The target is a DUF1425 domain-containing protein from Shewanella.

Target sequence: MNKFIVCLFILFLSACTTMPKPQVENNFKVEFGLIIEADGAYAINPNLKILSKDGIPLNQFGARVENLEKSSYSLGYYIFKFNNTTQTYEEFAVDGYWLIKPPSNSDYEAILFEDKKRFFPGAYQFVIIVEEEILQAIEFEVVDIGH

Starting nanobody, numbered sequentially along the chain: QVQLVESGGGLVQPGGSLRLSCVASGFTPPPTALEPMGWFRQAPGKEREGLSRIEMNPDGTTSYSDSVKGRFTISRDNAKNTVYLQMNSLKPEDTAVYYCARYVLDPNVMRLYNYWGQGTQVTVSS

The predicted pose of the binder on its target:
């Protein structure tokens, strides 16, 4: 297999000779999980398994996107939910935004999901887009804690 | 054939207004949050700058960069497959080639399709 995907798995530089430009992932750091507010800032307790009751998450969750270059950028995101009947990810009713951020006191963007959104049990996919490229796709699960 | 065509550029004096149009063809997919359209610009020797975005879902959520917020307004006419950029209070620093773009995200193959128009020149000068 002589594809650039092999470069990521084998770490052989010869298989990467045709990759001349750095990807967006080198300039941004993403954390996903439970939101922790401390010292006037948001931090992430990493977690891919979100607990809910009747579709309402027990804890606020989301993502933290840190811009390591400190330059202006655009940021968008989408959430999809897996449909077991069609075996495909489908739009979950959470809108994405393009944010144009100059450098500021804060070196990151926090994406907080609203408390009144219903996250019923199942598989979800959170896709972050930065500078017109997919930065990261994060699969997470919502589990009903029942009573 | 997927195509985006910008129009409405030209020469305008400082303080003036222009309205750009972007007509999309070959895209006639259902309106969803997955198929947003946006406006970008690039001046000679500068990096491309994102200006505004509108989602094609019924809510029509919009966003703007700080450099144009309050002066530029993005809008759409889904019946005509057209997105507009109303530019008011134009300044010499708004001189650039303006591009319309459309993104299609397919979460099942994790692929983002980026489609760009050819661009339309806007020149703000006395």
């Amino acid at each position: 297999m002589n594809k650039f995907i092999v470069c990521l798995f084998i770490l052989f530089l010869s298989a990467c000779t045709t990759m001349p430009k750095p990807q967006v992932e080198n300039n941004f750091k993403v954390e996903f999980g439970l939101i922790i507010e401390a010292d006037g800032a948001y931090a992430i307790n990493p977690n891919l398994k979100i607990l809910s009751k009747d579709g309402i998450p027990l804890n606020q969750f989301g993502a933290r996107v840190e811009n390591l270059e400190k330059s202006s950028y655009s940021l968008g995101y989408y959430i999809f939910k897996f449909n077991n009947t069609t075996q495909t990810y489908e739009e979950f009713a959470v809108d994405g935004y393009w944010l144009i951020k100059p450098p500021s006191n804060s070196d990151y963007e926090a994406i907080l999901f609203e408390d009144k959104k219903r996250f019923f049990p199942g598989a979800y996919q959170f896709v972050i887009i930065v500078e017109e490229e997919i930065l990261q796709a994060i699969e997470f699960e919502v589990v009903d804690i029942g009573h | 054939q997927v195509q985006l065509v910008e129009s409405g550029g030209g020469l305008v004096q400082p303080g003036g207004s222009l309205r750009l149009s972007c007509v999309a063809s070959g895209f006639t997919p259902p309106p969803t949050a997955l198929e947003p359209m946006g406006w970008f610009r690039q001046a000679p020797g500068k990096e491309r700058e994102g200006l505004s975005r509108i989602e094609m879902n019924p809510d029509g959520t919009t966003s703007y960069s700080d450099s144009v917020k309050g002066r530029f307004t993005i809008s759409r006419d889904n019946a005509k497959n057209t997105v507009y950029l109303q530019m008011n209070s134009l300044k010499p620093e708004d001189t650039a080639v303006y591009y319309c773009a459309r993104y299609v995200l397919d979460p099942n193959v994790m692929r983002l399709y980026n489609y760009w128009g050819q661009g339309t020149q806007v020149t703000v000068s006395s």

All structures and binding effects described here come from computation, not from experiment.

Round 1 mutates the binder's Asn108 to Leu and Asn114 to Phe, and the variant ranks far lower than the start. In CDR3, Asn108 lies against target Thr88 and Tyr89 and hydrogen-bonds to the Tyr89 backbone, while Asn114 only grazes target Glu132. A leucine side chain cannot make that bond, which may contribute, but the variant has no reliable pose.

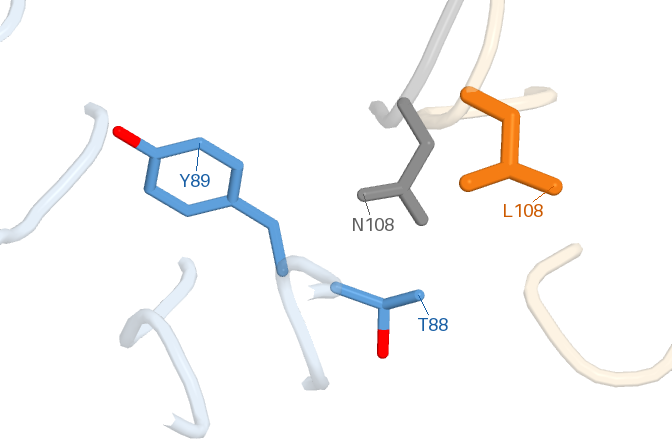
Asn108 to Leu, overlaid on the earlier pose, with the old side chain gray, the new one orange and target Thr88 and Tyr89 blue. These views use one predicted model apiece and draw its polar contacts as dashes; the text goes by what most predictions agree on, which may be fewer bonds.

Round 2 changes Arg53 to Met and Asn108 to Asp, and predicted binding is reduced. Met53, in CDR2, rests on target Trp98, which arginine hardly reached. The binder shifts and its Leu34 backbone gains a hydrogen bond to target Glu91, but Asp108 loses hold of target Thr88 and Tyr89, perhaps because a negative charge suits this acidic surface poorly.

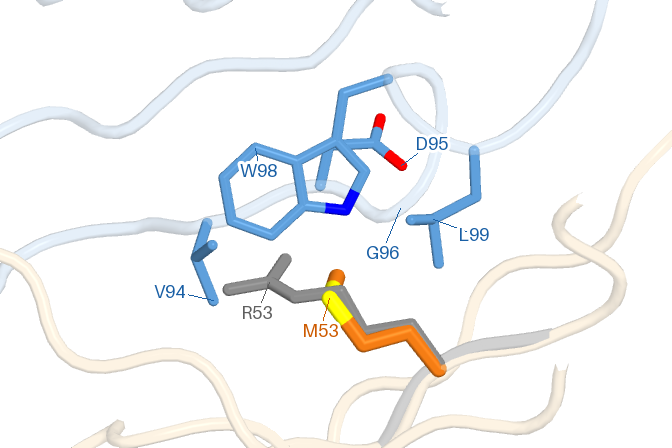
Arg53 to Met, overlaid on the new pose, near target Asp95 and Trp98.

In round 3, Leu105 to His and Asn114 to Asp are predicted to impair binding severely. Leu105, in CDR3, occupies a hydrophobic patch of target Tyr78, Phe80, Val127 and Ile134. No dependable complex emerges, but polar histidine in that patch and a carboxylate near target Glu132 are both plausible liabilities.

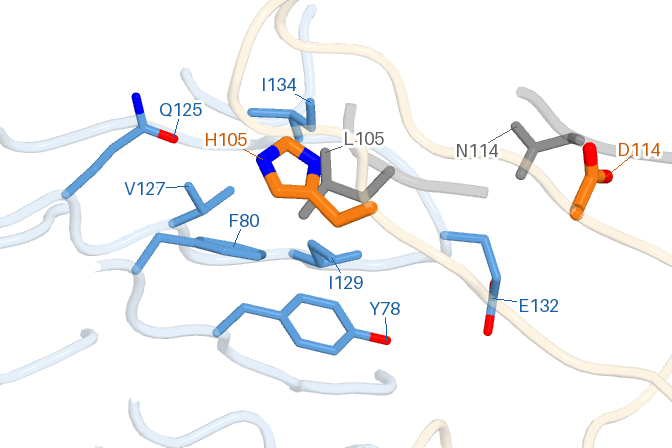
Leu105 to His and Asn114 to Asp, with target Tyr78, Phe80 and Glu132.

Round 4 combines Leu34 to Ile, Arg53 to Glu and Asn114 to Pro, and ranks lower. Leu34, in CDR1, originally contacts target Tyr78 and Phe80. With the new placement uncertain, the effects of altered branching, reversed charge and a constrained backbone cannot be separated.

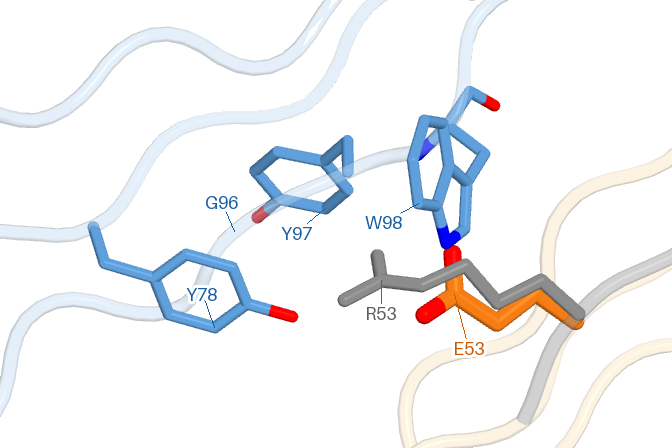
Arg53 to Glu, overlaid on the earlier pose, near target Tyr78 and Trp98.

Round 5 pairs Arg53 to Glu with Asn108 to Pro, giving what is expected to be a much weaker binder. It cannot be placed with confidence. Proline lacks the amide that bonds to target Tyr89 and may distort CDR3, though the added acid could also matter.

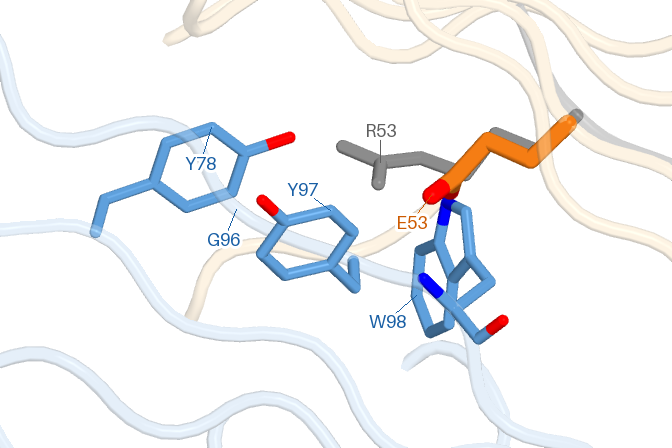
Arg53 to Glu, overlaid on the earlier pose, beside target Gly96 and Tyr97.

Round 6 makes Asp59 to Thr, Tyr103 to Phe and Asn108 to Phe, which together are expected to reduce affinity. Removing the CDR2 acid near target Asp95 should ease repulsion, but the other mutations remove groups that hydrogen-bond to target Glu132 and Tyr89. No trustworthy pose shows how these effects balance.

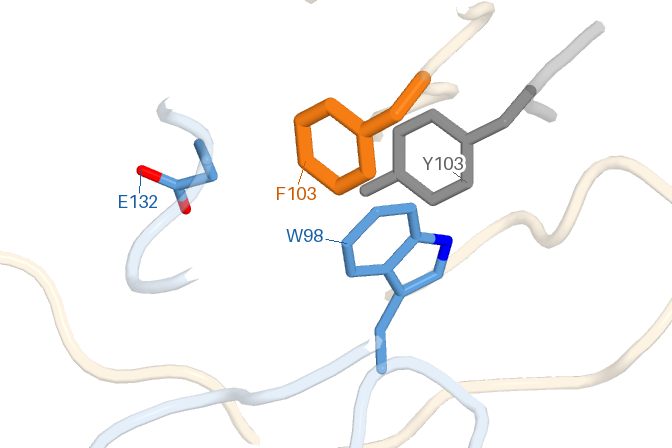
Tyr103 to Phe, with target Trp98 and Glu132.

With Leu105 to Met and Pro107 to Tyr, round 7 ranks far lower. Pro107 sits against target Phe80 and Tyr89, beside the patch that binder Leu105 fills. A flexible chain and a bulky ring may spoil this close fit, although the new complex is too uncertain to tell.

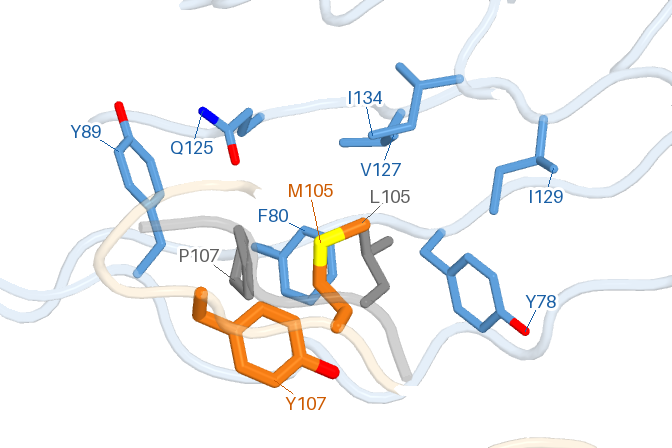
Leu105 to Met and Pro107 to Tyr, overlaid on the earlier pose, near target Phe80 and Tyr89.

Round 8 introduces Ala33 to Glu and Met110 to Ser, and predicted binding is sharply reduced. Ala33 lies at the edge of target Glu91, while Met110 covers target Val127, Ile134 and Ala137. Charge repulsion and lost hydrophobic cover are both possible causes, with no firm pose to confirm either.

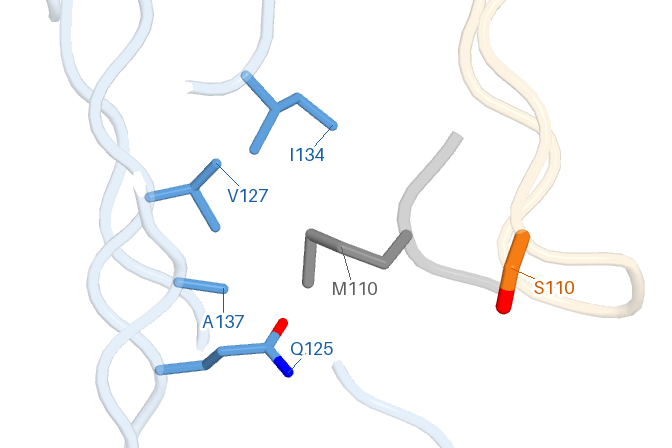
Met110 to Ser, overlaid on the earlier pose, near target Val127, Ile134 and Ala137.

In round 9, Tyr103 to Met and Leu105 to Ile leave predicted binding essentially unchanged. Met103 keeps target Trp98 but gives up Glu132, and Ile105 keeps target Tyr78 and Phe80 but leaves Val127 and Ile134. Both now reach target Ile129, and framework Phe40 meets target Trp98, so new nonpolar contacts seem to offset the losses. The start remains the best design so far.

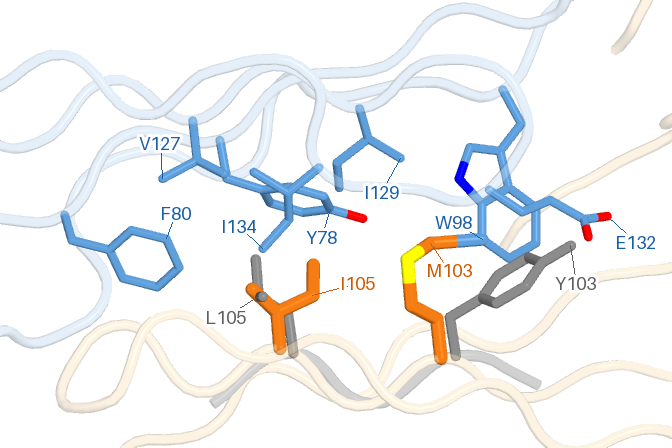
Leu105 to Ile and Tyr103 to Met, with target Phe80, Trp98 and Ile129.

Round 10 changes Arg53 to Tyr and Asp59 to Lys, and is predicted to improve binding. Tyr53 lies against target Trp98 and hydrogen-bonds to Glu132, while binder Glu55 gains a hydrogen bond to target Tyr78 and contact with Gly96. Lys59 has no lasting partner, but the like-charge pairing with target Asp95 is gone. Either mutation may be responsible, and both are carried forward.

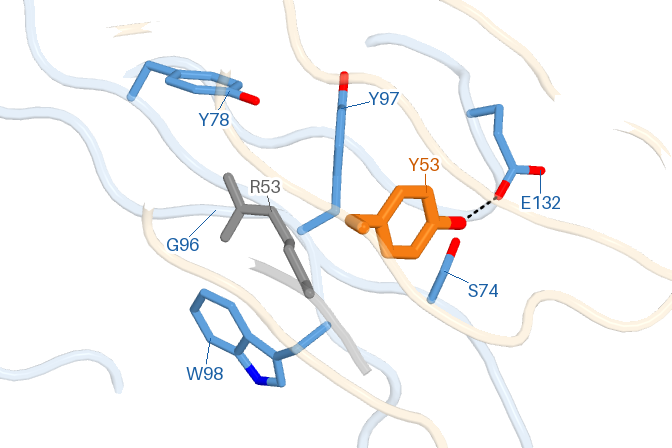
Arg53 to Tyr, with target Tyr78, Trp98 and Glu132.

Round 11 tries Leu34 to Ala, Tyr53 to Arg and Asn108 to Gln, and ranks lower than the best design so far. Ala34 still touches target Tyr78 and Phe80, and Gln108 preserves the bond to the target Tyr89 backbone. Suspicion therefore falls on Arg53, which loses target Trp98 and Glu132. Binder Glu55 and Ser63 also lose their hydrogen bonds to target Tyr78 and Trp98.

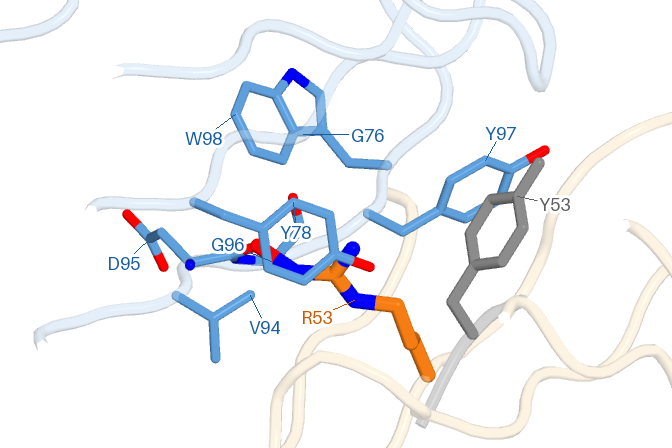
Tyr53 to Arg, with target Asp95, Gly96, Tyr97 and Trp98.

Tyr53 to Val and Thr61 to Ala, in round 12, are expected to reduce affinity. Binder position 61 makes no stable contact either way. Val53 still meets target Trp98 but cannot hydrogen-bond to Glu132, and the binder shifts, its Glu55 leaving target Tyr78 and Gly96. This suggests that tyrosine's reach and hydroxyl matter beyond simple packing.

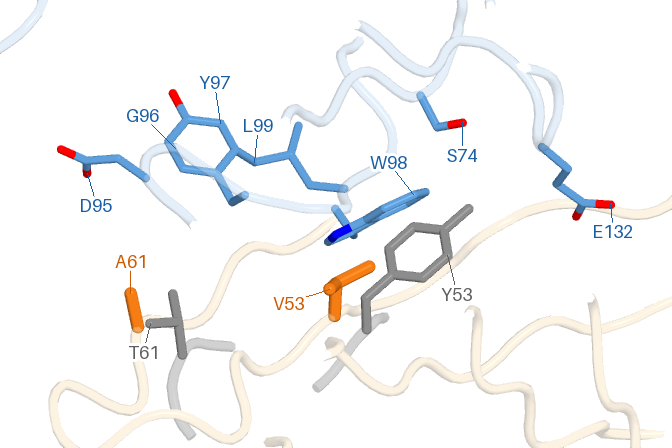
Tyr53 to Val and Thr61 to Ala, with target Trp98 and Glu132.

Round 13 makes Tyr103 to Phe and Asn114 to Lys, and the result is expected to be a stronger binder. Lys114 forms a salt bridge with target Glu133 and a hydrogen bond to the Glu132 backbone. Tyr103 has no hydrogen bond to the target in this background, so its hydroxyl is probably dispensable, and Phe103 contacts target Trp98 as well as Glu132. Although binder Glu55 loses its contacts, both mutations are kept.

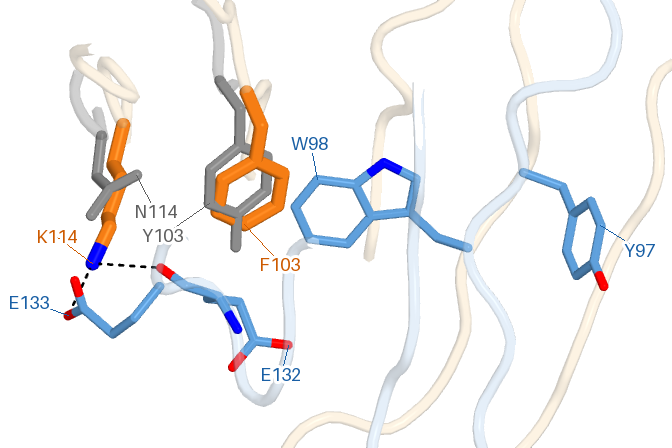
Tyr103 to Phe and Asn114 to Lys, with target Trp98, Glu132 and Glu133.

Round 14 combines Thr32 to His, Leu34 to Arg and Tyr53 to Glu, and predicted binding is greatly reduced. Thr32 only brushes the target, but Leu34 sits on target Tyr78 and Glu91, and Tyr53 on target Ser74, Trp98 and Ile100. No convincing pose is found. Glu53 would put an acid where tyrosine bonds to target Glu132, a likely mismatch.

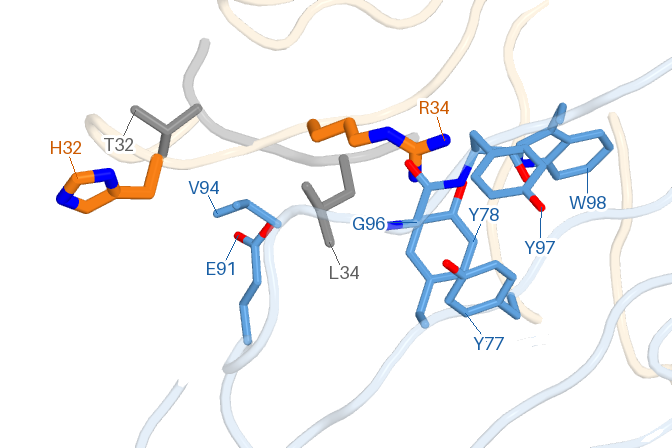
Leu34 to Arg and Thr32 to His, overlaid on the earlier pose, near target Tyr78 and Glu91.

In round 15, the variant with Leu105 to Val and Leu112 to Tyr ranks far lower. The shorter Val105 holds target Tyr78 and Phe80 but no longer reaches Val127 or Ile134, and unlike Ile105 earlier it gains nothing in exchange. Tyr112 keeps leucine's contacts and adds target Glu133, while binder Ser63 loses its bond to target Trp98. An underfilled patch is a likely cause, though tyrosine's bulk may contribute.

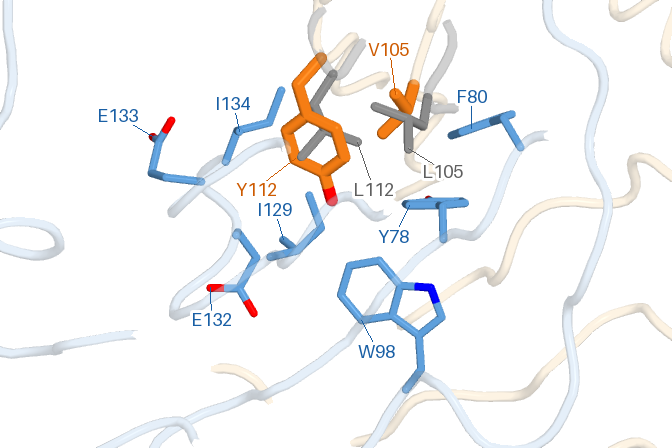
Leu112 to Tyr and Leu105 to Val, with target Phe80, Ile129 and Ile134.

Round 16 makes Leu34 to Ile, Glu35 to Leu and Phe103 to Tyr, and is predicted to impair binding heavily. The two CDR1 positions border target Tyr78, and Phe103 lies on target Trp98 and Glu132. The variant has no reliable placement, and the old contacts do not explain so large a drop.

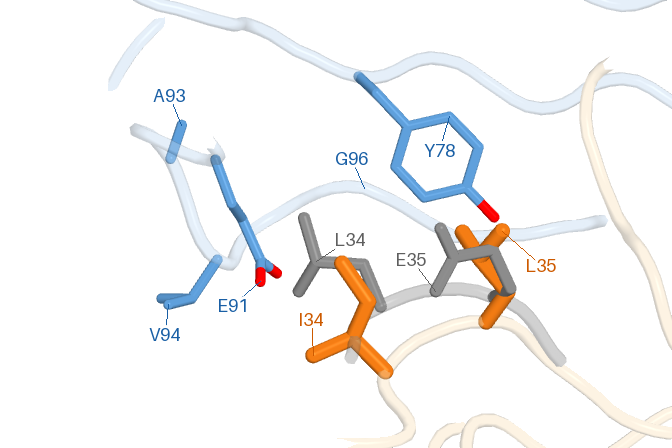
Leu34 to Ile and Glu35 to Leu, overlaid on the earlier pose, near target Tyr78 and Glu91.

Round 17, with Glu35 to Tyr and Pro36 to Gly, is expected to give a weaker binder. Pro36 rests on target Trp98, whereas neither new residue engages the target steadily. The binder moves, and its Tyr53 loses target Ser74, Ile100 and the bond to Glu132. Glycine may loosen CDR1 enough to disturb the neighboring loop.

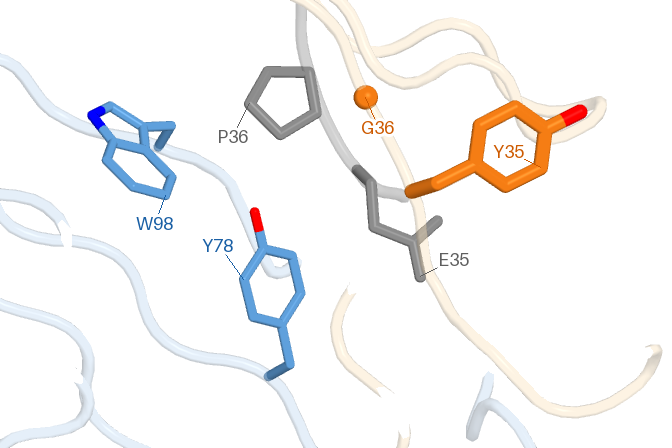
Pro36 to Gly and Glu35 to Tyr, with target Tyr78 and Trp98.

Round 18 brings Leu34 to Val, Pro36 to Ser and Met110 to Val, which together are expected to enhance affinity. Val34 adds target Phe80 but loses a backbone bond to Tyr78, Ser36 meets target Tyr97 in place of Trp98, and binder Glu55 regains target Tyr78 and Gly96. Val110 makes only glancing contact, so the gain may come from better seating of CDR1 and CDR2. All three mutations are kept.

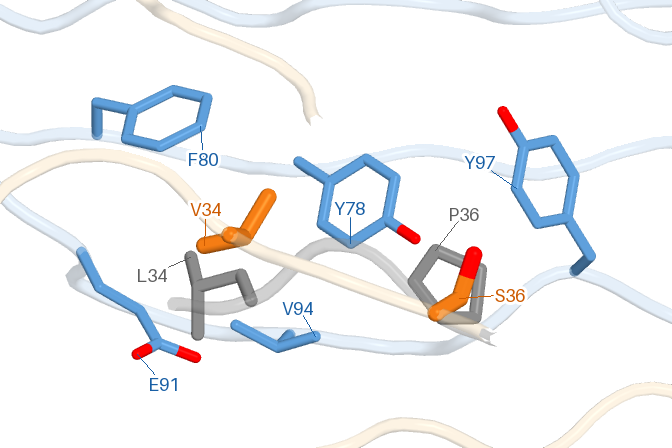
Leu34 to Val and Pro36 to Ser, overlaid on the new pose, near target Tyr78, Phe80 and Tyr97.

This variant is the best overall and ranks far higher than the start: QVQLVESGGGLVQPGGSLRLSCVASGFTPPPTAVESMGWFRQAPGKEREGLSYIEMNPKGTTSYSDSVKGRFTISRDNAKNTVYLQMNSLKPEDTAVYYCARFVLDPNVVRLYKYWGQGTQVTVSS

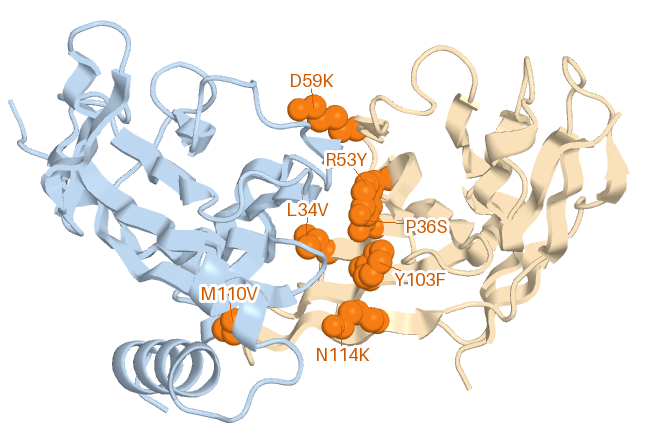
The whole final complex, with the target pale blue, the binder pale orange and side chains that differ from the start as orange spheres.

The predictions favor a binder that covers the target's exposed strands with closely fitting nonpolar side chains. In CDR3, Leu105 spans target Tyr78, Phe80, Val127 and Ile134, supported by Pro107, Leu112 and Phe103. An amide at binder position 108 suits the target Tyr89 backbone. In CDR1, the compact Val34 and Ser36 fit against the target's aromatic rings.

Around that core, the favored residues complement the target's polar groups. Binder Tyr53 joins target Trp98 and Glu132, and binder Glu55 hydrogen-bonds to target Tyr78. In the final model, binder Lys59 and Lys114 form salt bridges with target Asp95 and Glu133, respectively.

The predictions argue against acids at binder positions 33, 53, 108 and 114, a polar or shorter residue at 105, and the loss of Tyr53 or the amide at 108. Every round changes several residues at once, so these preferences are inferred from combinations.